# Exploring substitutions in a nanobody against a COG6 domain protein

The target is a seed plant protein containing a Conserved Oligomeric Golgi complex subunit 6 (COG6) C-terminal domain.

Target sequence: MHISTLVDREVESILERCGMLNKVSYIRNHLKKHSQSEIVLKEEFDLSKPLAEVEEMSLSSVSESLKFFFGLVAGSEGALPEFQQLQVPQLRTEVCSRVSRVLAESYELVYNAVLDPENGYLEPKTVLRHSPDQIRTILGI

Starting nanobody, numbered sequentially along the chain: EVQLVESGGGLVQTGDSLRLSCAASGSLSILSDVAWFRQAPGKQRELVARVLFLNRLDYADFAKVRFTISRDTAKQTVYLQMSSLRPEDTAVYYCAVDVYTKTYWGQGTQVTVSS

Predicted complex (target, then binder):
């Protein structure tokens, strides 16, 4: 199994367990409605309401997912359970580092989306307990 | 600022296979959207296949059976495996990557399928 496949599977598993998978999807689609993307066209987006008004993206739903995400990140070795069985330490370290970088990117998307006043979040700092830099520090990247 | 370089095109016969590669200058991750497009002479550029974030695959109808797109973030490369090539597949094939909100394009690689 290639390292990139392990990284991809673990990132998807972590994001799904904490409820961030769909949230990252909504945010990326929302960003692309104002984008110059030629890969994903505007007519493929649901542009009917602000991000905060989407039930999955409500402040309470985001808060719950971030609570799980912070819990997984704080227990950093538990965030990568499949890699504990890798026999080669350098391979295990490489996989962990790459997973951590993608997790930090995912968090930064959520962070910036919730902080952006145009997205309709009224009290964003009630749920944004860490900056993206702090998350990168916690993850060791 | 992403640079993309396609390779693997050429002249082949009907029924042959080709593998196109697109080398990226970094910044590919599972969160990136990547795609292959093609443009035949006198026609509009059309989507062939795309890998959306979190590895969601999407293919044009003509490509669903015969073509496979893949992404290798470790090698910073996007691939298009084409099989059972036909003359109507003759086109310039372009690699594309979304980084944030902007699409970056390669220069294209020519694929010509003879009878």
């Amino acid at each position: 199994m290639h390292i990139s496949t392990l990284v991809d599977r673990e990132v998807e598993s972590i994001l799904e367990r904490c409820g961030m998978l769909n949230k990252v999807s909504y945010i990326r689609n929302h960003l692309k409605k104002h984008s110059q993307s030629e890969i994903v066209l505007k007519e493929e987006f649901d542009l009917s309401k602000p991000l905060a008004e989407v039930e999955e993206m409500s402040l309470s739903s985001v808060s719950e997912s971030l609570k799980f995400f912070f819990g997984l990140v704080a227990g950093s070795e538990g965030a990568l359970p499949e890699f504990q069985q890798l026999q080669v330490p350098q391979l295990r370290t490489e996989v962990c580092s790459r997973v951590s970088r993608v997790l930090a990117e995912s968090y930064e998307l959520v962070y910036n989306a919730v902080l952006d006043p145009e997205n309709g979040y009224l009290e964003p700092k009630t749920v944004l307990r860490h900056s993206p830099d702090q998350i990168r520090t916690i993850l060791g990247i | 600022e992403v640079q993309l370089v396609e390779s693997g095109g050429g002249l082949v016969q009907t029924g042959d296979s080709l593998r196109l590669s697109c080398a990226a200058s970094g910044s590919l991750s599972i969160l990136s959207d990547v795609a292959w497009f093609r443009q035949a002479p006198g026609k509009q550029r059309e989507l062939v296949a795309r890998v959306l974030f979190l590895n969601r695959l999407d293919y044009a109808d003509f490509a669903k059976v015969r073509f496979t797109i893949s992404r290798d973030t470790a090698k910073q490369t996007v691939y298009l495996q084409m099989s059972s090539l036909r003359p109507e597949d003759t086109a310039v094939y372009y690699c594309a990557v979304d980084v944030y909100t902007k699409t970056y394009w390669g220069q294209g690689t020519q694929v010509t399928v003879s009878s």

Every structure and binding outcome here comes from prediction rather than measurement.

## 1. L52→Y

The binder's L52, in CDR2, grazes target I39 and V40. Is L52→Y likely to strengthen binding?

Result: No, it probably weakens it, so the starting design remains the baseline. No reliable binding pose emerges, perhaps because tyrosine's ring needs more room.

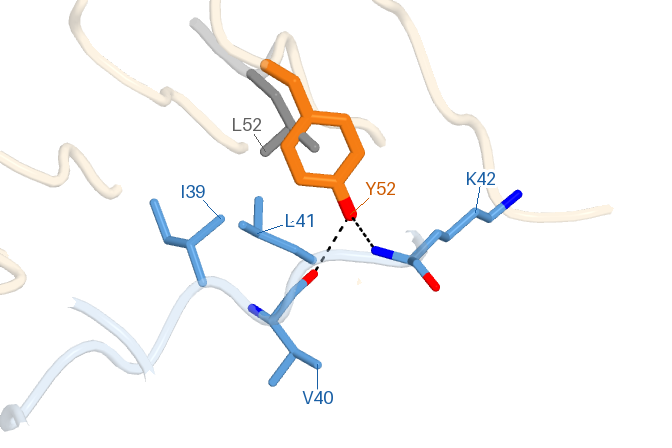
L52→Y beside target I39 and V40, with the old side chain gray, the new one orange and target residues blue. Dashes in these pictures mark polar contacts in a single prediction; the discussion ignores those that don't recur across predictions.

## 2. A96→F

In CDR3, A96 rests against target I39. Does A96→F make the modelled binder stickier?

Result: No, it is predicted to be far less sticky and is dropped. The complex becomes uncertain; a bulky ring probably takes space that target I39 needs.

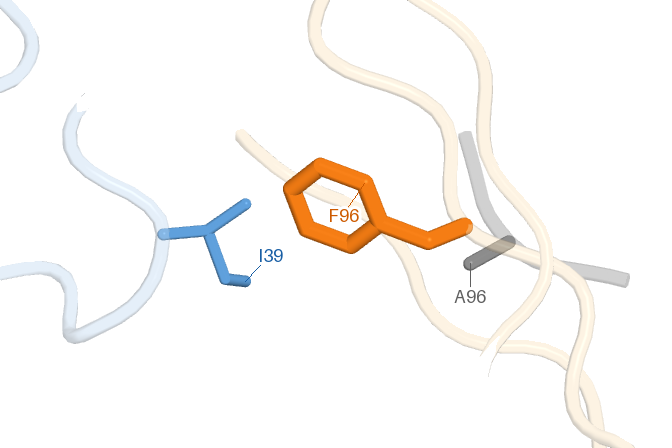
A96→F next to target I39.

## 3. T103→I

T103 in CDR3 hydrogen-bonds to the backbone of target E38 and touches I39. Does T103→I compromise predicted binding?

Result: Yes, predicted binding is compromised, and threonine stays. The mutant has no dependable pose, suggesting that a small polar residue suits this spot.

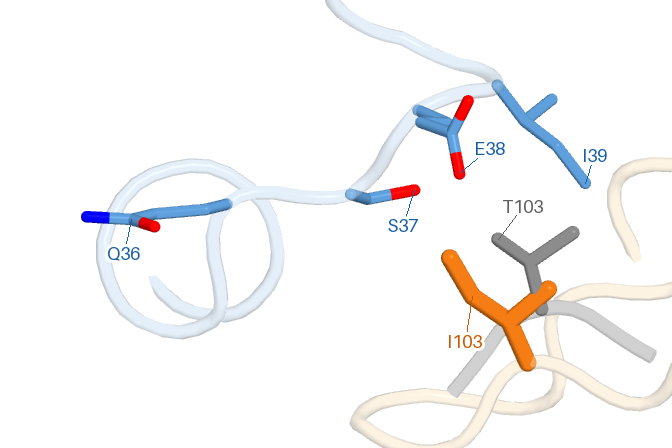
T103→I alongside target Q36, S37, E38 and I39.

## 4. S32→D

CDR1's S32 only brushes target R28. Is the design expected to bind worse than the baseline after S32→D?

Result: Yes, it is expected to bind worse and is set aside. An acid near arginine might seem attractive, and without a trustworthy pose the loss goes unexplained.

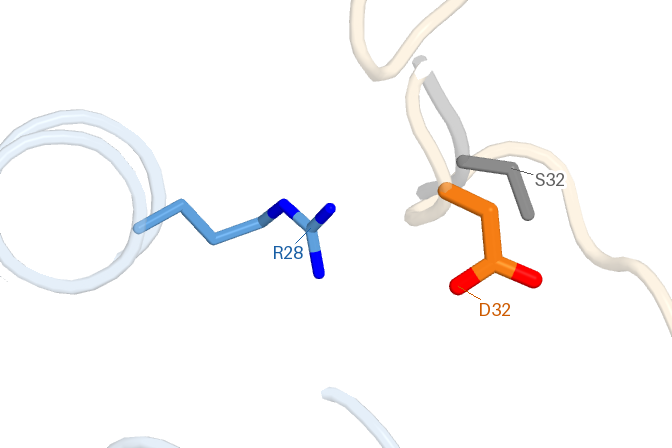
S32→D near target R28.

## 5. I30→P

I30 in CDR1 lies against target D8, V11 and V102. Going by predicted binding, would I regret ordering I30→P?

Result: Not really; predicted binding is about unchanged, and the baseline stands. Proline touches only target V102, and binder N55 loses its hydrogen bond to target D8. The lost contacts appear dispensable.

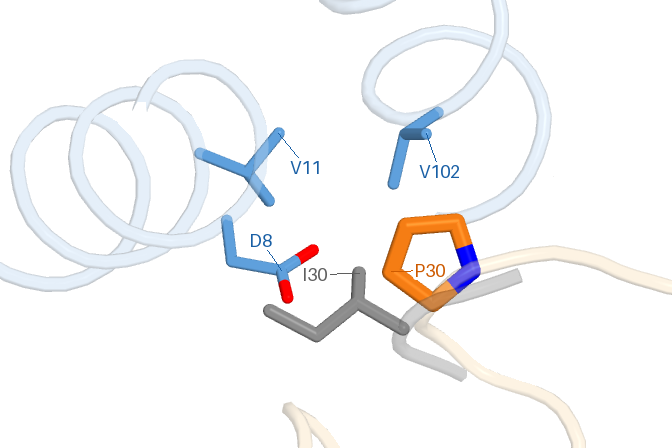
I30→P among target D8, V11 and V102.

## 6. R50→F, L52→T and T103→V

CDR2's R50 touches target I39, hydrogen-bonds to its backbone and forms a salt bridge with E44. Binder L52 skims target I39 and V40, while binder T103 meets target E38 and I39. Are R50→F, L52→T and T103→V likely to strengthen binding?

Result: No, they probably weaken it greatly, and none is kept. No convincing complex forms. Losing arginine's polar contacts is a plausible cause, though the substitutions cannot be separated.

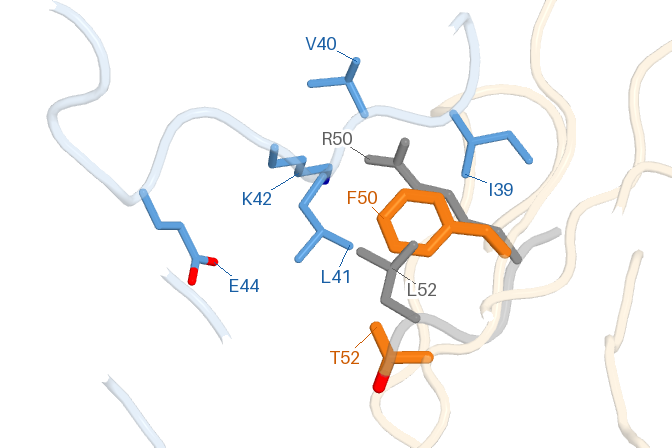
R50→F and L52→T near target I39, V40 and E44.

## 7. I30→V and S32→N

In CDR1, I30 contacts target D8, V11 and V102, and S32 just reaches target R28. Do I30→V and S32→N make the modelled binder stickier?

Result: No, it is predicted to be about equally sticky, so the baseline holds. Valine retains target D8 and V102, while asparagine finds no lasting partner. Target E38 gains contact with binder F37 but loses its hydrogen bond to binder W105. Both positions seem to tolerate modest changes.

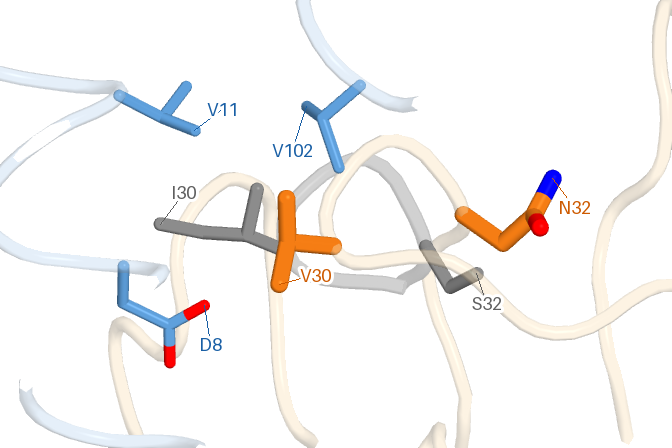
I30→V and S32→N, with target D8, V11 and V102.

## 8. T103→Y

Binder T103 sits against target I39 and hydrogen-bonds to the E38 backbone. Does T103→Y compromise predicted binding?

Result: Yes, predicted binding suffers, and the mutant is discarded. Its placement is uncertain. Tyrosine carries its hydroxyl much farther out, which again suggests that a compact polar residue fits better.

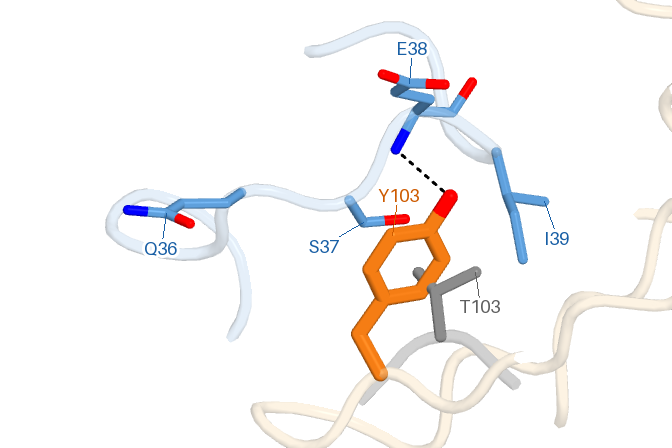
T103→Y beside the target loop from Q36 to I39.

## 9. D98→N

CDR3's D98 forms a salt bridge with target K32, hydrogen-bonds to S37 and touches I39. Is binding expected to be worse after D98→N?

Result: Yes, it is expected to be worse, so aspartate stays. No reliable pose is found. Asparagine has nearly the same shape but no charge, so the pairing with target K32 probably matters.

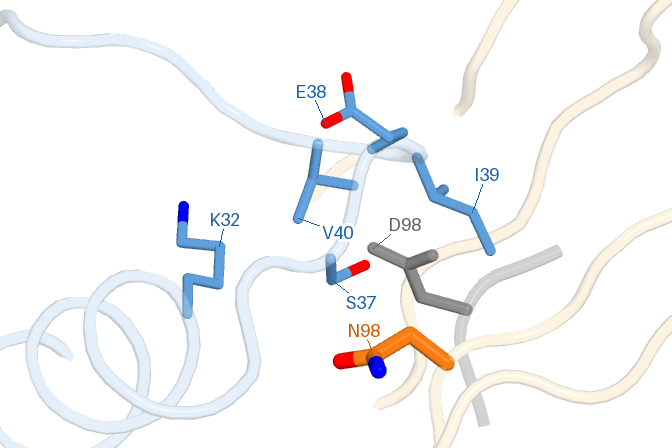
D98→N with target K32, S37 and I39.

## 10. F53→D and D98→M

CDR2's F53 lies on target V24, S25 and R28, while binder D98 engages target K32, S37 and I39. Would the predictions make me regret ordering F53→D with D98→M?

Result: Probably; computed binding gets worse, and neither is adopted. The binder cannot be placed with confidence. Losing the aromatic surface, the salt bridge or both could be responsible.

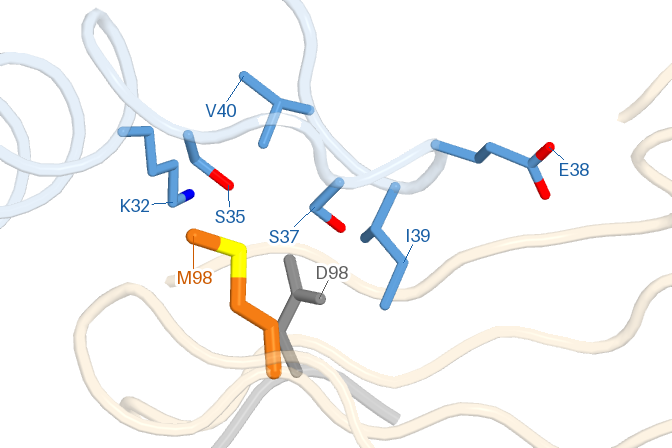
D98→M near target K32, S37 and I39.

## 11. V34→P, L54→F and T101→P

CDR1's V34 grazes target I39, and CDR2's L54 touches target L21. CDR3's T101 contacts target S35 and shares a backbone hydrogen bond with Q36. Are V34→P, L54→F and T101→P likely to strengthen binding?

Result: No, they probably weaken it severely, and the baseline is retained. No dependable pose remains. Proline restricts the backbone and lacks an amide hydrogen, so distortion is plausible, but this mutant isolates no cause.

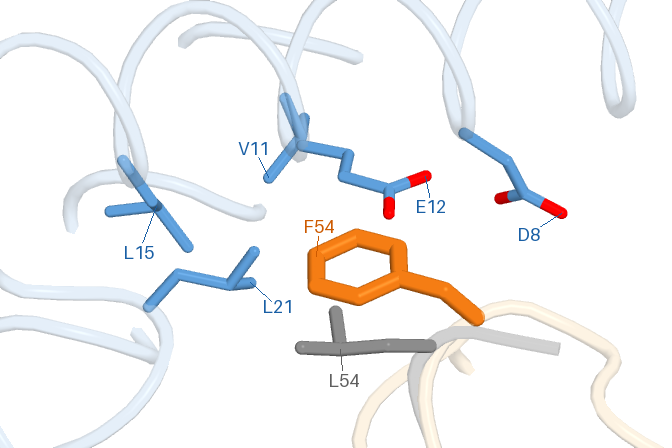
L54→F facing target V11, E12, L15 and L21.

## 12. D33→E, F53→I and T103→R

CDR1's D33 forms salt bridges with target R28 and K32. Binder F53 covers target V24, S25 and R28, and binder T103 meets target E38 and I39. Do D33→E, F53→I and T103→R make the modelled binder stickier?

Result: No, it is predicted to be much less sticky and is dropped. With the complex unresolved, a displaced charge, a missing ring and crowding by arginine are all possible causes.

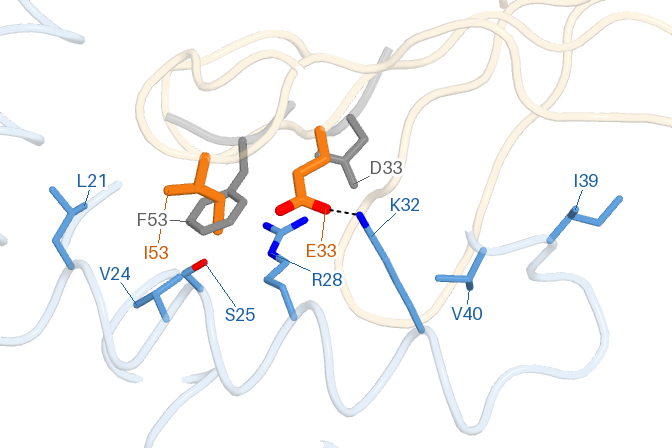
F53→I and D33→E near target V24, S25, R28 and K32.

## 13. I30→V, S32→N and L54→F

Binder I30 contacts target D8, V11 and V102, binder S32 brushes target R28, and binder L54 rests on target L21. Do I30→V, S32→N and L54→F compromise predicted binding?

Result: They don't; they are predicted to strengthen it, and this mutant becomes the baseline. F54 spans target V11, E12, L15 and L21, V30 touches target D8, and N32 grazes target E105. Binder F37, D72 and Y100 gain contacts with target E38, S4 and L109, respectively. Binder T101 releases target S35, and T103 releases target E38 and I39, so its hydrogen bond seems inessential here.

Since I30→V with S32→N was neutral, L54→F appears decisive in this setting, probably because its ring covers more of a hydrophobic helical patch.

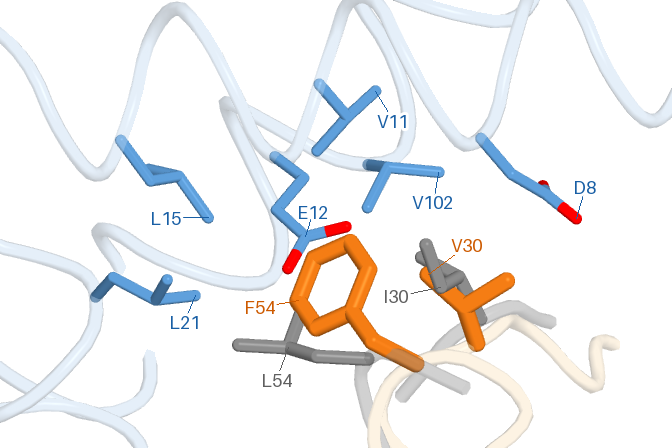
L54→F and I30→V with target D8, V11, E12, L15 and L21.

## 14. N32→V, V34→I and Y100→F

CDR1's N32 and V34 lightly touch target E105 and I39, respectively, and CDR3's Y100 leans on target L109. Is binding expected to fall below the baseline after N32→V, V34→I and Y100→F?

Result: Yes, it is expected to be far worse, so none is kept. V32 skims target R28, I34 skims target I39, F100 has no stable contact, and binder D72 loses its hydrogen bond to target S4. Tyrosine's hydroxyl may help position its ring, though the other substitutions could contribute.

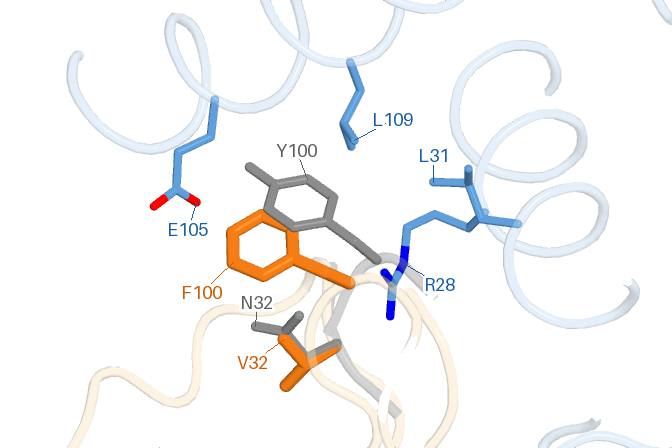
Y100→F and N32→V with target R28, L31, E105 and L109.

## 15. S29→N and R56→K

CDR1's S29 hydrogen-bonds to target E105, and CDR2's R56 hardly reaches target E12. Judging by predictions, would I regret ordering S29→N with R56→K?

Result: No, predicted binding improves, and both join the baseline. N29 keeps the bond to target E105 and adds contact with V102, while K56 has no steady partner. Asparagine's extra reach may help, but neither substitution is tested alone.

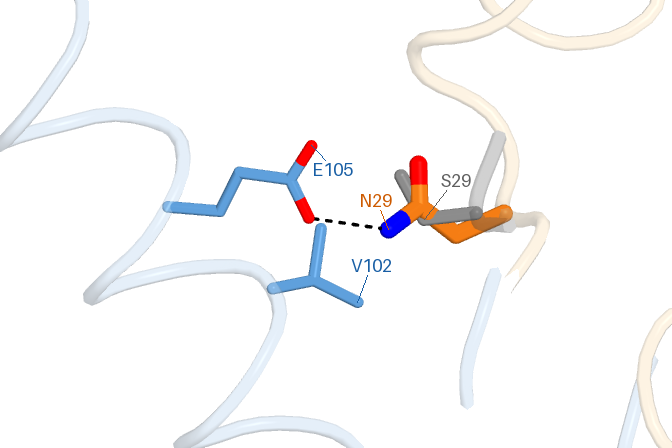
S29→N beside target V102 and E105.

## 16. L52→E, F53→S and F54→V

In CDR2, L52 grazes target I39 and V40; F53 covers target L21, V24, S25 and R28; and F54 covers target V11, E12, L15 and L21. Are L52→E, F53→S and F54→V likely to strengthen binding?

Result: No, they probably weaken it sharply, leaving the baseline in place. No credible pose emerges. Removing both rings and adding a charge likely makes the loop a poor match for this largely hydrophobic surface.

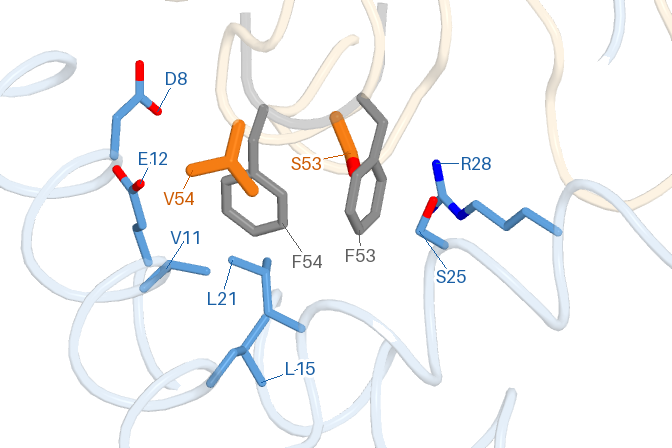
F54→V and F53→S facing target V11, L15, L21, S25 and R28.

## 17. V34→M

V34 in CDR1 makes only glancing contact with target I39. Does V34→M make the modelled binder stickier?

Result: Yes, it is predicted to be stickier, and M34 enters the baseline. Methionine still only brushes target I39, while binder T73 gains a hydrogen bond to target D8. Methionine's own contact does not explain the gain; it may subtly reposition nearby loops.

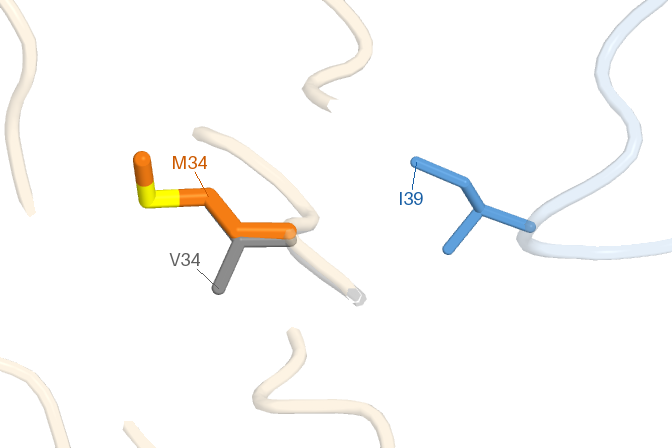
V34→M near target I39.

## 18. R50→S, F53→M and F54→M

Binder R50 holds target I39 and E44. Binder F53 and F54 together cover target V11, E12, L15, L21, V24, S25 and R28. Do R50→S, F53→M and F54→M compromise predicted binding?

Result: Yes, predicted binding is compromised, and the baseline stays. S50 merely skims target I39, M53 keeps target V24 and S25, and M54 keeps target E12 and L21. Binder L52 gains target L41, but binder D33, A96 and Y100 lose contacts with target V40, I39 and E105, respectively. Reduced helix coverage and the missing salt bridge may both contribute.

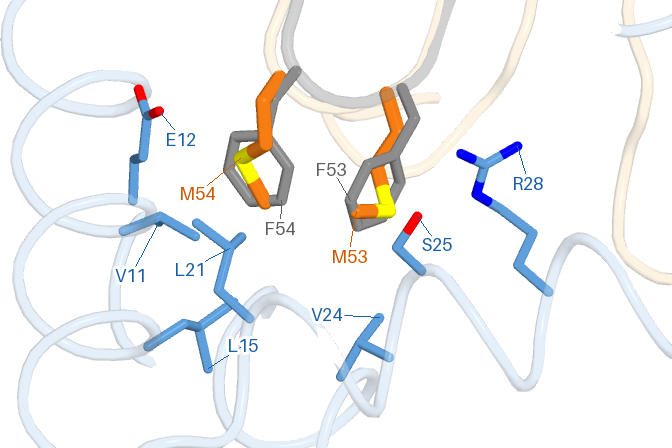
F54→M and F53→M with target E12, L21, V24 and S25.

## What does this target want from a binder?

The best design is mutant 17, predicted to bind far better than the start, with a confidently modelled interface. It carries S29→N, I30→V, S32→N, V34→M, L54→F and R56→K.

Final sequence: EVQLVESGGGLVQTGDSLRLSCAASGSLNVLNDMAWFRQAPGKQRELVARVLFFNKLDYADFAKVRFTISRDTAKQTVYLQMSSLRPEDTAVYYCAVDVYTKTYWGQGTQVTVSS

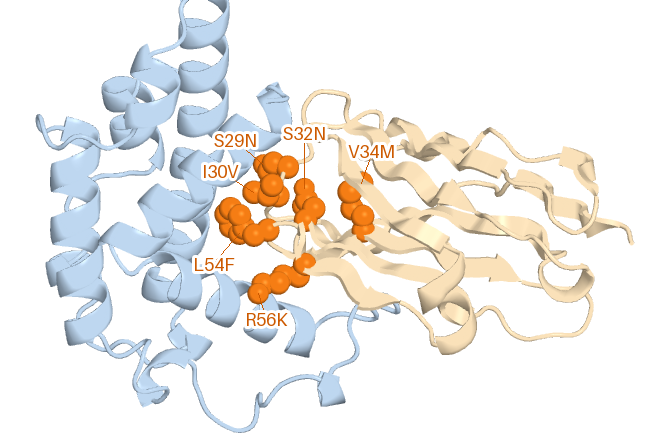
The final complex, with the target pale blue, the binder pale orange and side chains that differ from the start as orange spheres.

The predictions favor aromatic rings at binder positions 53 and 54, spread over the target helices around V11, L15, L21 and V24. They also favor matched charges: binder D33 with target R28 and K32, binder D98 with target K32, and binder R50 with target E44. Of these charges, only D98 is tested alone.

Around target I39, the models prefer a small residue at binder position 96, threonine at 103, leucine over tyrosine at 52 and methionine over valine at 34. Binder N29 and Y100 supply hydrogen bonds to target E105, while binder position 30 accepts valine or proline.

The predictions argue against bulk at binder positions 96 and 103, aspartate at 32 and neutralizing D98. Less certainly, because the evidence comes from combined substitutions, they discourage prolines at 34 and 101 and removing the CDR2 rings.